# Substitutions in a minibinder against a DUF2958 protein

The target is a DUF2958 domain-containing protein from the bacterial phylum Pseudomonadota.

Target sequence: MTTLLNDTLRAQLRANSLFAAENHRFDPPPVVKLFTPNAGATWLLSELDAEDIAFGLCDLGMGFPELGFVSLAELEAFRGHWGLPIERDLHFIADKPLSAYAREAHLAGRIVA

Its binding site spans a set of strands, the adjoining loops and a helix, and mixes hydrophobic side chains with acidic ones. A 92-residue minibinder meets this surface with two helices and the loop between them.

Starting binder sequence: SESPLARRQLELAEEYEKVARQVYQEGHRKRVRPKITVAERLEGFAVYRRVMDYLDRGRRGEGVPDADQREAIAALEKSLGLLQRALASLRR

Backbone model:
């Protein structure tokens, strides 16, 4: 099975999740960008809880990017056209908090990353 | 003077867009993952786009075979049903 997240990324996402539970104003930069190679969907994830439910900015390509929750297991299991999995953008480096990405995405109707 | 197939596609597309947006908004507001999978959501959006393409082609006077339209209608009805169940679950 191909994994979207290495141990370092999972550890950072988990740490963010634990800190966010204790700190409602916590607004970290997203840790990872995931995307569908052929379907126009993108996720910028900042947290991953103990049940492997991620939190982040979700853009399914309908013009309504939105903060929300998504199952990591479902992301890992997805196979699109030609059996293509969701991929991690290896070049993604966050330069602002998740909330800033969300504001820009709302204005643009899509994630800009 | 729209065909019954075109009218049905328009009704479905409008309802699909409305319910899809509500599922996003309710899930975020309640901080709960909607009971619909990533695969189901992406499939639904793909069918929605196909319906919108068929409606646009019809407005331009381009023929879209009735069988293709009926197939898209059935697929979008299925996807809408999944979203409606997810929304109902969020609101309980």
């Amino acid at each position: 099975m191909t994994t979207l997240l290495n141990d370092t990324l999972r550890a950072q996402l988990r740490a963010n999740s634990l800190f966010a539970a204790e700190n409602h104003r916590f607004d970290p930069p997203p840790v990872v960008k995931l995307f569908t190679p052929n379907a126009g969907a993108t996720w910028l994830l900042s947290e991953l809880d103990a049940e492997d439910i991620a939190f982040g900015l979700c853009d399914l390509g309908m013009g309504f990017p939105e903060l929300g929750f998504v199952s990591l297991a479902e992301l890992e299991a997805f196979r699109g056209h030609w059996g293509l999995p969701i991929e991690r953008d290896l070049h993604f480096i966050a330069d602002k908090p998740l909330s800033a990405y969300a504001r820009e995405a709302h204005l643009a109707g899509r994630i800009v990353a | 003077s729209e065909s019954p197939l075109a009218r049905r596609q328009l009704e479905l597309a409008e309802e699909y867009e409305k319910v899809a947006r509500q599922v996003y908004q309710e899930g975020h507001r309640k901080r709960v993952r909607p009971k619909i999978t990533v695969a189901e959501r992406l499939e639904g959006f793909a069918v929605y786009r196909r319906v919108m393409d068929y409606l646009d082609r019809g407005r331009r006077g381009e023929g879209v075979p009735d069988a293709d339209q009926r197939e898209a209608i059935a697929a979008l009805e299925k996807s809408l049903g999944l979203l409606q169940r997810a929304l109902a679950s969020l609101r309980r």

In the starting complex, binder helix 1 lies along the target from Cys58 to Leu67. The binder's loop reaches target Ile53, Phe69, Val70, Ser71 and Glu74, while helix 2 runs from target Glu74 and Phe78 back to Met62.

All structures here, and all judgments of whether binding rises, falls or holds, are computed rather than measured. Each step modifies the running best and is compared with it.

## Step 1: Ala39Ile

The complex with the binder bearing Ala39Ile is likely far looser than with the starting design. Ala39, early in helix 2, rests against target Phe78. The variant cannot be placed reliably, so its contacts are unknown. Isoleucine branches right beside the backbone and may fit poorly here.

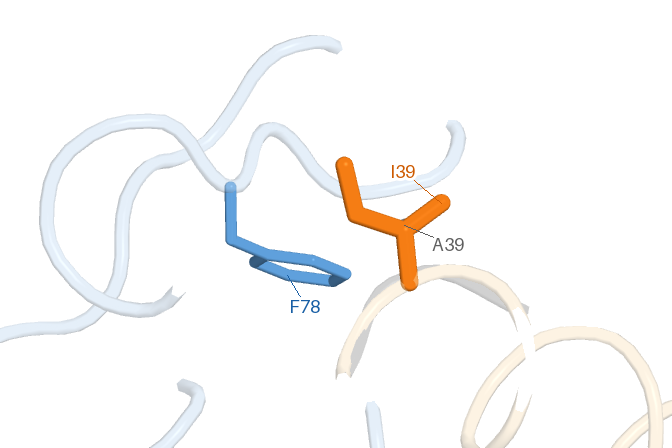
Binder Ala39Ile beside target Phe78, with the old side chain gray, the new one orange and the target blue. These views use one predicted model apiece and draw its polar contacts as dashes; the discussion ignores those that don't recur across predictions.

## Step 2: Val38Leu

Val38Leu is predicted to make binding much worse. Binder Val38 touches target Glu74 and Leu75, and its backbone hydrogen-bonds to Glu74. No dependable complex emerges with leucine, which suggests little room for a longer side chain.

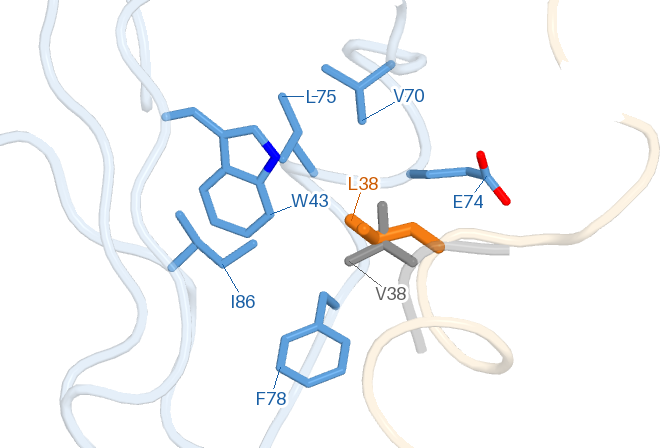
Val38Leu among target Trp43, Val70, Glu74, Leu75, Phe78 and Ile86.

## Step 3: Arg33Ile and Tyr48Glu

The variant with Arg33Ile and Tyr48Glu loses much of its predicted affinity. Binder Arg33 lies across target Ile53, Phe69, Val70 and Ser71 and forms a salt bridge with Glu74, while binder Tyr48 touches target Met62. The variant's position is uncertain. Removing the salt bridge or putting a charge beside methionine could each be costly.

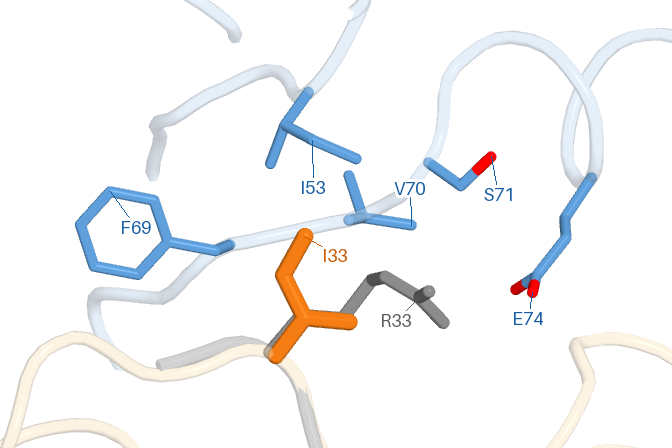
Arg33Ile, laid onto the earlier design's pose, with target Ile53, Phe69, Val70, Ser71 and Glu74.

## Step 4: Arg21Phe

The predicted consequence of Arg21Phe for complex formation is a large loss. Arg21, in binder helix 1, leans on target Phe64. Two aromatic rings can pair well, but this variant finds no convincing placement, and the contacts do not explain why.

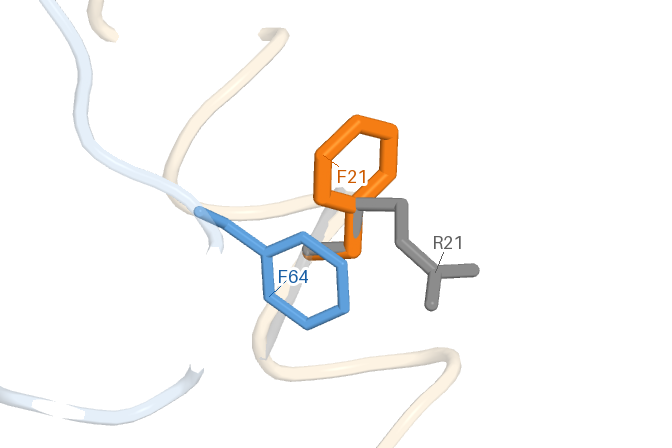
Arg21Phe, laid onto the earlier design's pose, beside target Phe64.

## Step 5: Tyr24Met

The Tyr24Met variant's computed affinity increases greatly. In binder helix 1, Tyr24 touches target Cys58, Leu60 and Glu66, and methionine keeps Cys58 and Glu66 without adding a partner. Its slimmer, flexible chain may settle against the strands more easily than a rigid ring. This variant becomes the running best.

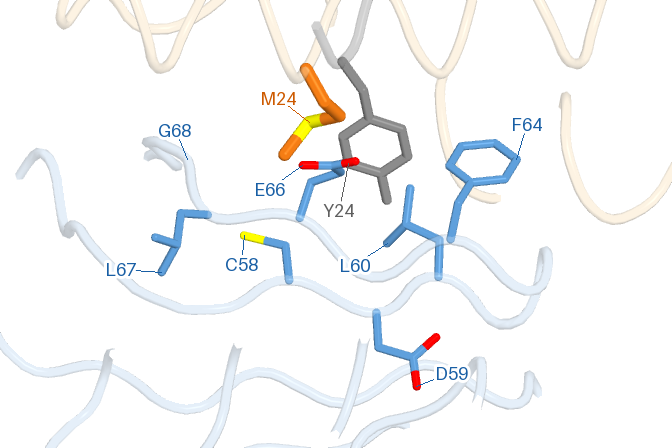
Tyr24Met with target Cys58, Leu60, Glu66 and their neighbors.

## Step 6: Gly27Ser and Pro34Gln

With Gly27Ser and Pro34Gln, the complex is likely far looser than with the running best. Both binder positions only graze target Phe69, before and after, yet binder Arg33 loses target Phe69, Val70 and Ser71. Glycine's small size or proline's rigidity may help position the loop, though the two effects cannot be separated.

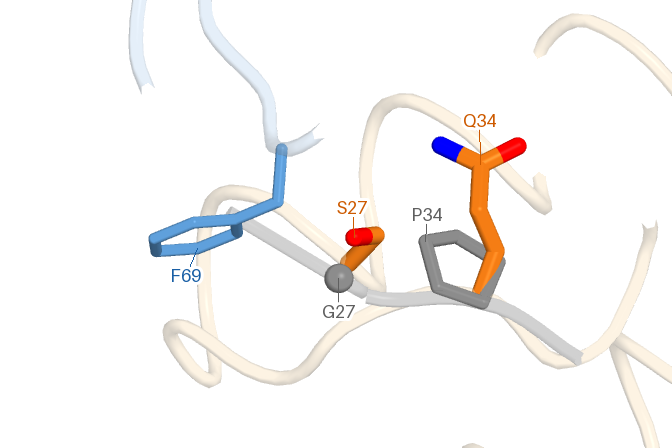
Gly27Ser and Pro34Gln near target Phe69.

## Step 7: Arg33Asp

Arg33Asp is expected to make binding worse. Aspartate still touches target Phe69 and Val70 and hydrogen-bonds to the Ser71 backbone, but it loses Ile53 and replaces the Glu74 salt bridge with a close pair of negative charges. That repulsion plausibly outweighs the extra packing gained by binder Val38 and Leu42.

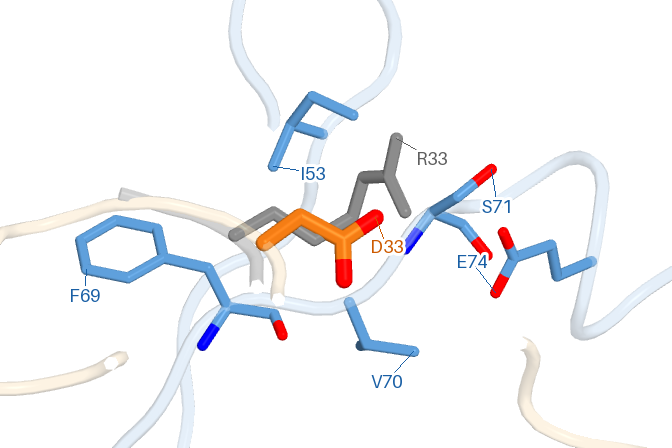
Arg33Asp with target Ile53, Phe69, Val70, Ser71 and Glu74.

## Step 8: Glu17Met and Arg31Phe

The variant carrying Glu17Met and Arg31Phe loses a great deal of modelled affinity. In the running best, Glu17 only brushes target Met62 and Phe64, and Arg31 lies on target Phe69. With no trustworthy structure for the variant, the cause remains open.

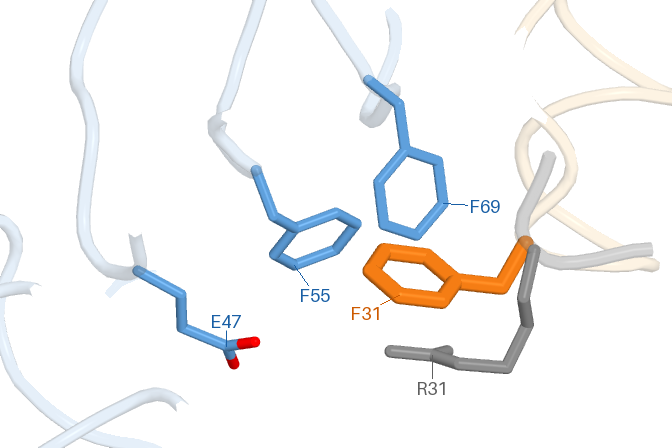
Arg31Phe, laid onto the earlier design's pose, with target Glu47, Phe55 and Phe69.

## Step 9: Val38Tyr

For Val38Tyr, the computed effect on complex formation is a large loss. A bulky ring replaces the valine that sits against target Glu74 and Leu75, and the binder has no well-defined placement. As with leucine, crowding at the start of helix 2 is a reasonable inference.

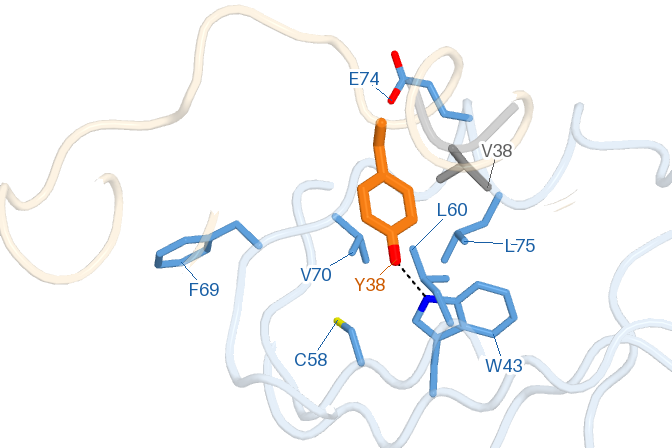
Val38Tyr with target Trp43, Val70, Glu74, Leu75 and nearby residues.

## Step 10: Thr37Lys and Arg41Val

With Thr37Lys and Arg41Val, predicted affinity is roughly maintained. Binder position 37 still touches target Glu74, although lysine forms no salt bridge, and binder position 41 still touches target Leu60. Binder Met24 trades target Cys58 for Leu60. Neither substitution is kept.

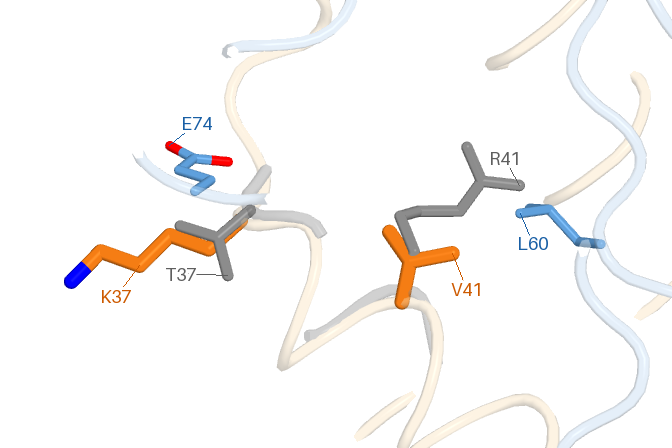
Thr37Lys and Arg41Val with target Leu60 and Glu74.

## Step 11: Arg33Lys and Arg41Leu

The complex with the binder bearing Arg33Lys and Arg41Leu is likely tighter than with the running best. Lysine retains arginine's partners, including the salt bridge to target Glu74, and leucine gives target Leu60 a nonpolar neighbor, which may suit it better. Binder Val38 gains target Phe78, while binder Ala20 and Met24 lose target Phe64 and Cys58, respectively. Neither substitution can be credited alone, and both are carried forward.

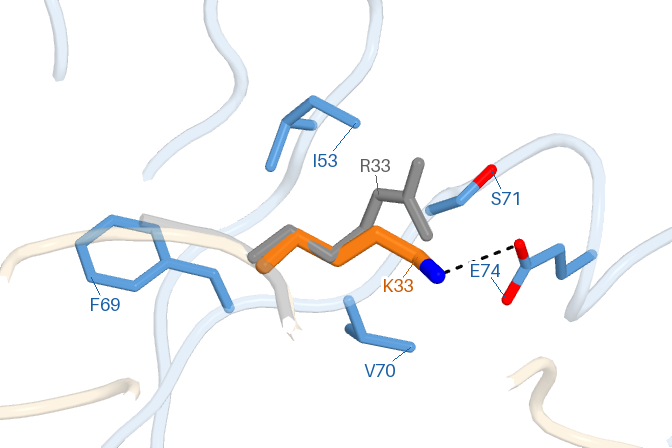
Arg33Lys with target Ile53, Phe69, Val70, Ser71 and Glu74.

## Step 12: Gln25Asn and Leu41Gln

Gln25Asn and Leu41Gln are predicted to make little difference to binding. Binder Gln25 rests on target Glu66, which the shorter asparagine hardly reaches. Binder Gln41 keeps the contact with target Leu60, so this position may not need a strictly nonpolar residue. The running best stands.

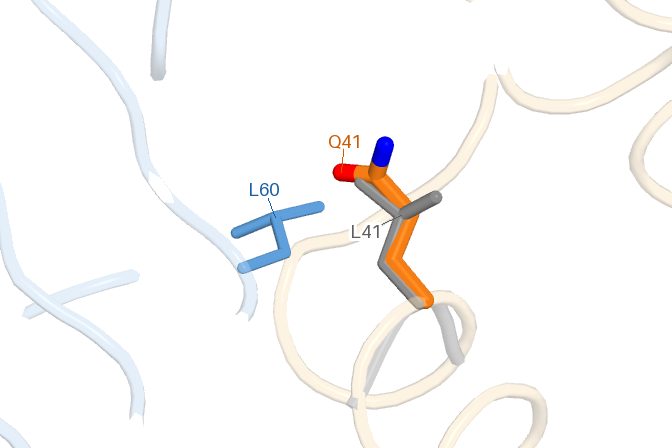
Leu41Gln beside target Leu60.

## Step 13: Ala20Tyr and Phe45Ala

The variant with Ala20Tyr and Phe45Ala gains predicted affinity. Binder Ala20 touches only target Met62, whereas tyrosine reaches Leu60, Met62, Phe64 and Glu66. On helix 2, trimming Phe45 gives up target Gly61 but keeps Leu60 and Met62. Target Glu66 also gains a salt bridge from binder Arg21 and a hydrogen bond from binder Gln25, and binder Met24 returns to target Cys58.

In effect, an aromatic ring moves from one helix to the other. Removing one ring may make room for the other, but neither substitution is tested alone. Both enter the running best.

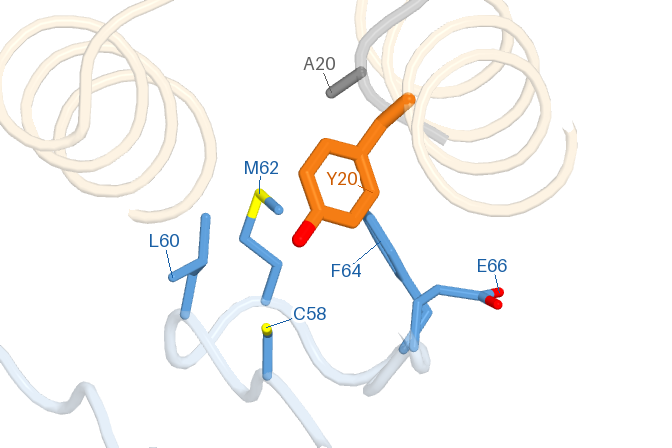
Ala20Tyr with target Cys58, Leu60, Met62, Phe64 and Glu66.

## Step 14: Arg21His

Arg21His has essentially no computed effect on complex formation. Arginine's contact with target Phe64 and salt bridge to Glu66 give way to a histidine that touches and hydrogen-bonds to Glu66, while binder Gln25 lets go of that glutamate. One polar arrangement seems to serve about as well as the other. Arg21 stays.

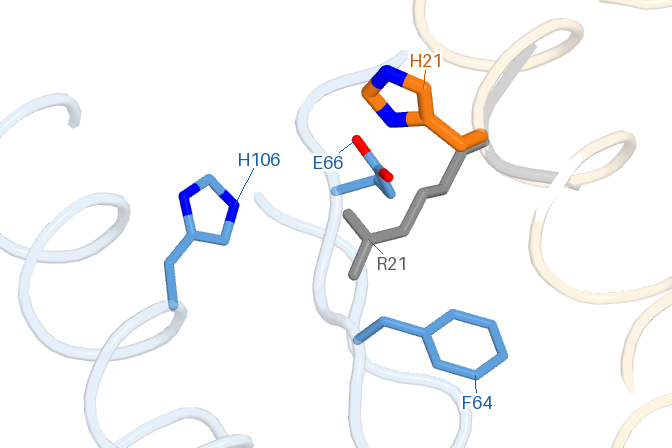
Arg21His with target Phe64, Glu66 and His106.

## Step 15: Gln25Ile

The Gln25Ile variant's expected affinity is about unchanged. Isoleucine cannot make glutamine's hydrogen bond to target Glu66 and only skims that residue, which also loses contact with binder Tyr20. The hydrogen bond apparently contributes little on balance. Gln25 remains.

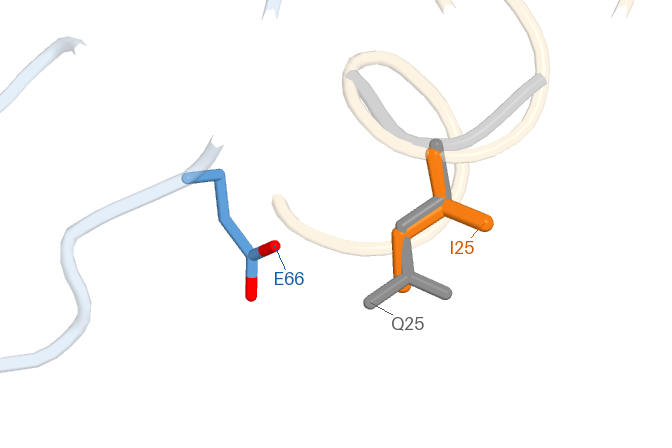
Gln25Ile beside target Glu66.

## Step 16: Thr37Ser

With Thr37Ser, the complex is likely about as tight as with the running best. Threonine in the binder's loop sits against target Glu74, and serine makes only glancing contact. The methyl group therefore appears dispensable, and the substitution is not adopted.

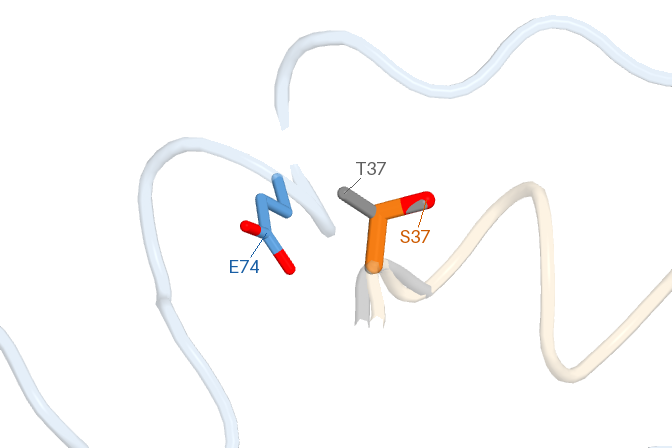
Thr37Ser beside target Glu74.

## Step 17: Ala39Leu and Leu42Ile

Ala39Leu and Leu42Ile leave modelled binding much the same. Binder position 39 still meets target Phe78, and binder position 42 still meets target Trp43 and Phe78. Size alone thus seems unlikely to explain Ala39Ile: leucine suits a helix better than isoleucine, though the surrounding binder also differs by now. Neither substitution is kept.

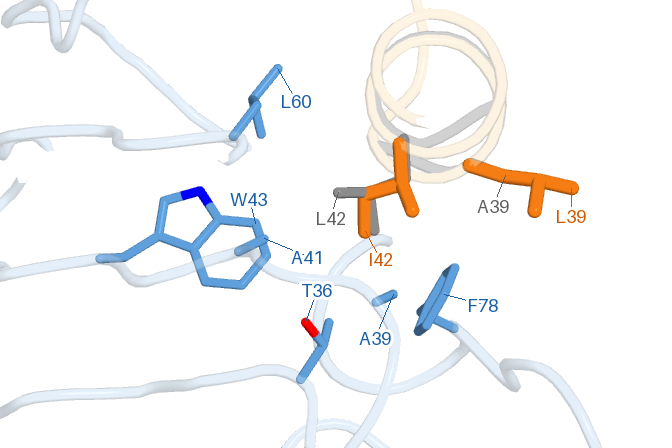
Ala39Leu and Leu42Ile with target Trp43, Leu60, Phe78 and nearby residues.

## Step 18: Thr37Ser and Val38Ala

The variant with Thr37Ser and Val38Ala roughly keeps its predicted affinity. Serine again only grazes target Glu74. Alanine loses target Leu75 and Phe78 but retains the backbone hydrogen bond and contact with Glu74, and binder Leu41 loses target Leu60. Position 38 appears to accept shrinking more readily than growth, although the larger residues were tried in earlier designs. The running best is unchanged.

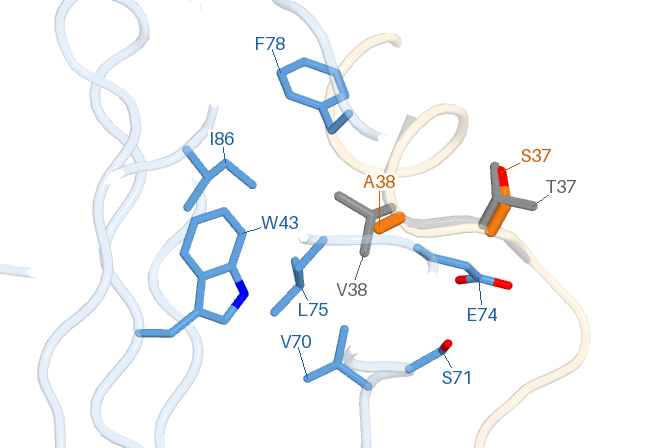
Thr37Ser and Val38Ala with target Trp43, Glu74, Leu75, Phe78 and their neighbors.

## The overall best design

The best design comes from step 13 and carries Ala20Tyr, Tyr24Met, Arg33Lys, Arg41Leu and Phe45Ala. It is predicted to bind far better than the starting design.

Final binder sequence: SESPLARRQLELAEEYEKVYRQVMQEGHRKRVKPKITVAELLEGAAVYRRVMDYLDRGRRGEGVPDADQREAIAALEKSLGLLQRALASLRR

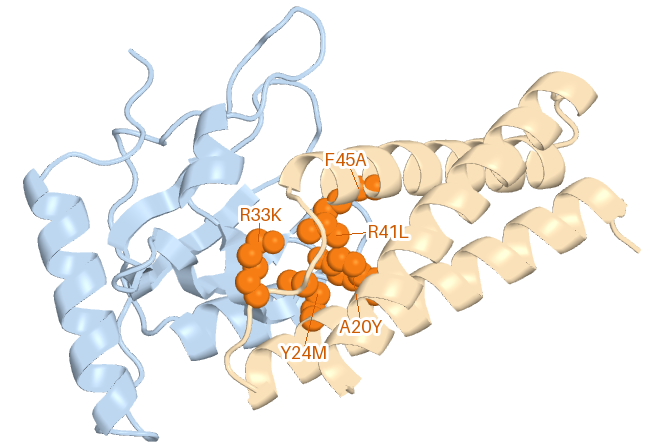
The whole final complex, with the target pale blue, the binder pale orange and the side chains that differ from the start as orange spheres.

## What this target wants from a binder

On binder helix 1, the predictions favor methionine over tyrosine at position 24, against target Cys58 and Glu66. They also favor tyrosine at binder position 20 paired with alanine at 45, covering the hydrophobic target loop of Leu60, Met62 and Phe64. Binder position 21 accepts arginine or histidine as a polar partner for target Glu66.

In the binder's loop, they favor a long, positive side chain at position 33 that lies across the target's strands and pairs with its Glu74. On helix 2, they favor a small residue at 38, with its backbone bonded to that same glutamate. Nonpolar residues at binder positions 39 and 42 cover target Phe78, and Leu41, favored together with Lys33, meets target Leu60. Binder positions 25, 37 and 41 tolerate varied side chains.

The predictions argue against a negative charge at binder position 33, leucine or tyrosine at 38, isoleucine at 39 and phenylalanine at 21. They also disfavor the pairs Gly27Ser with Pro34Gln, Glu17Met with Arg31Phe, and Arg33Ile with Tyr48Glu, without showing which member of each is responsible.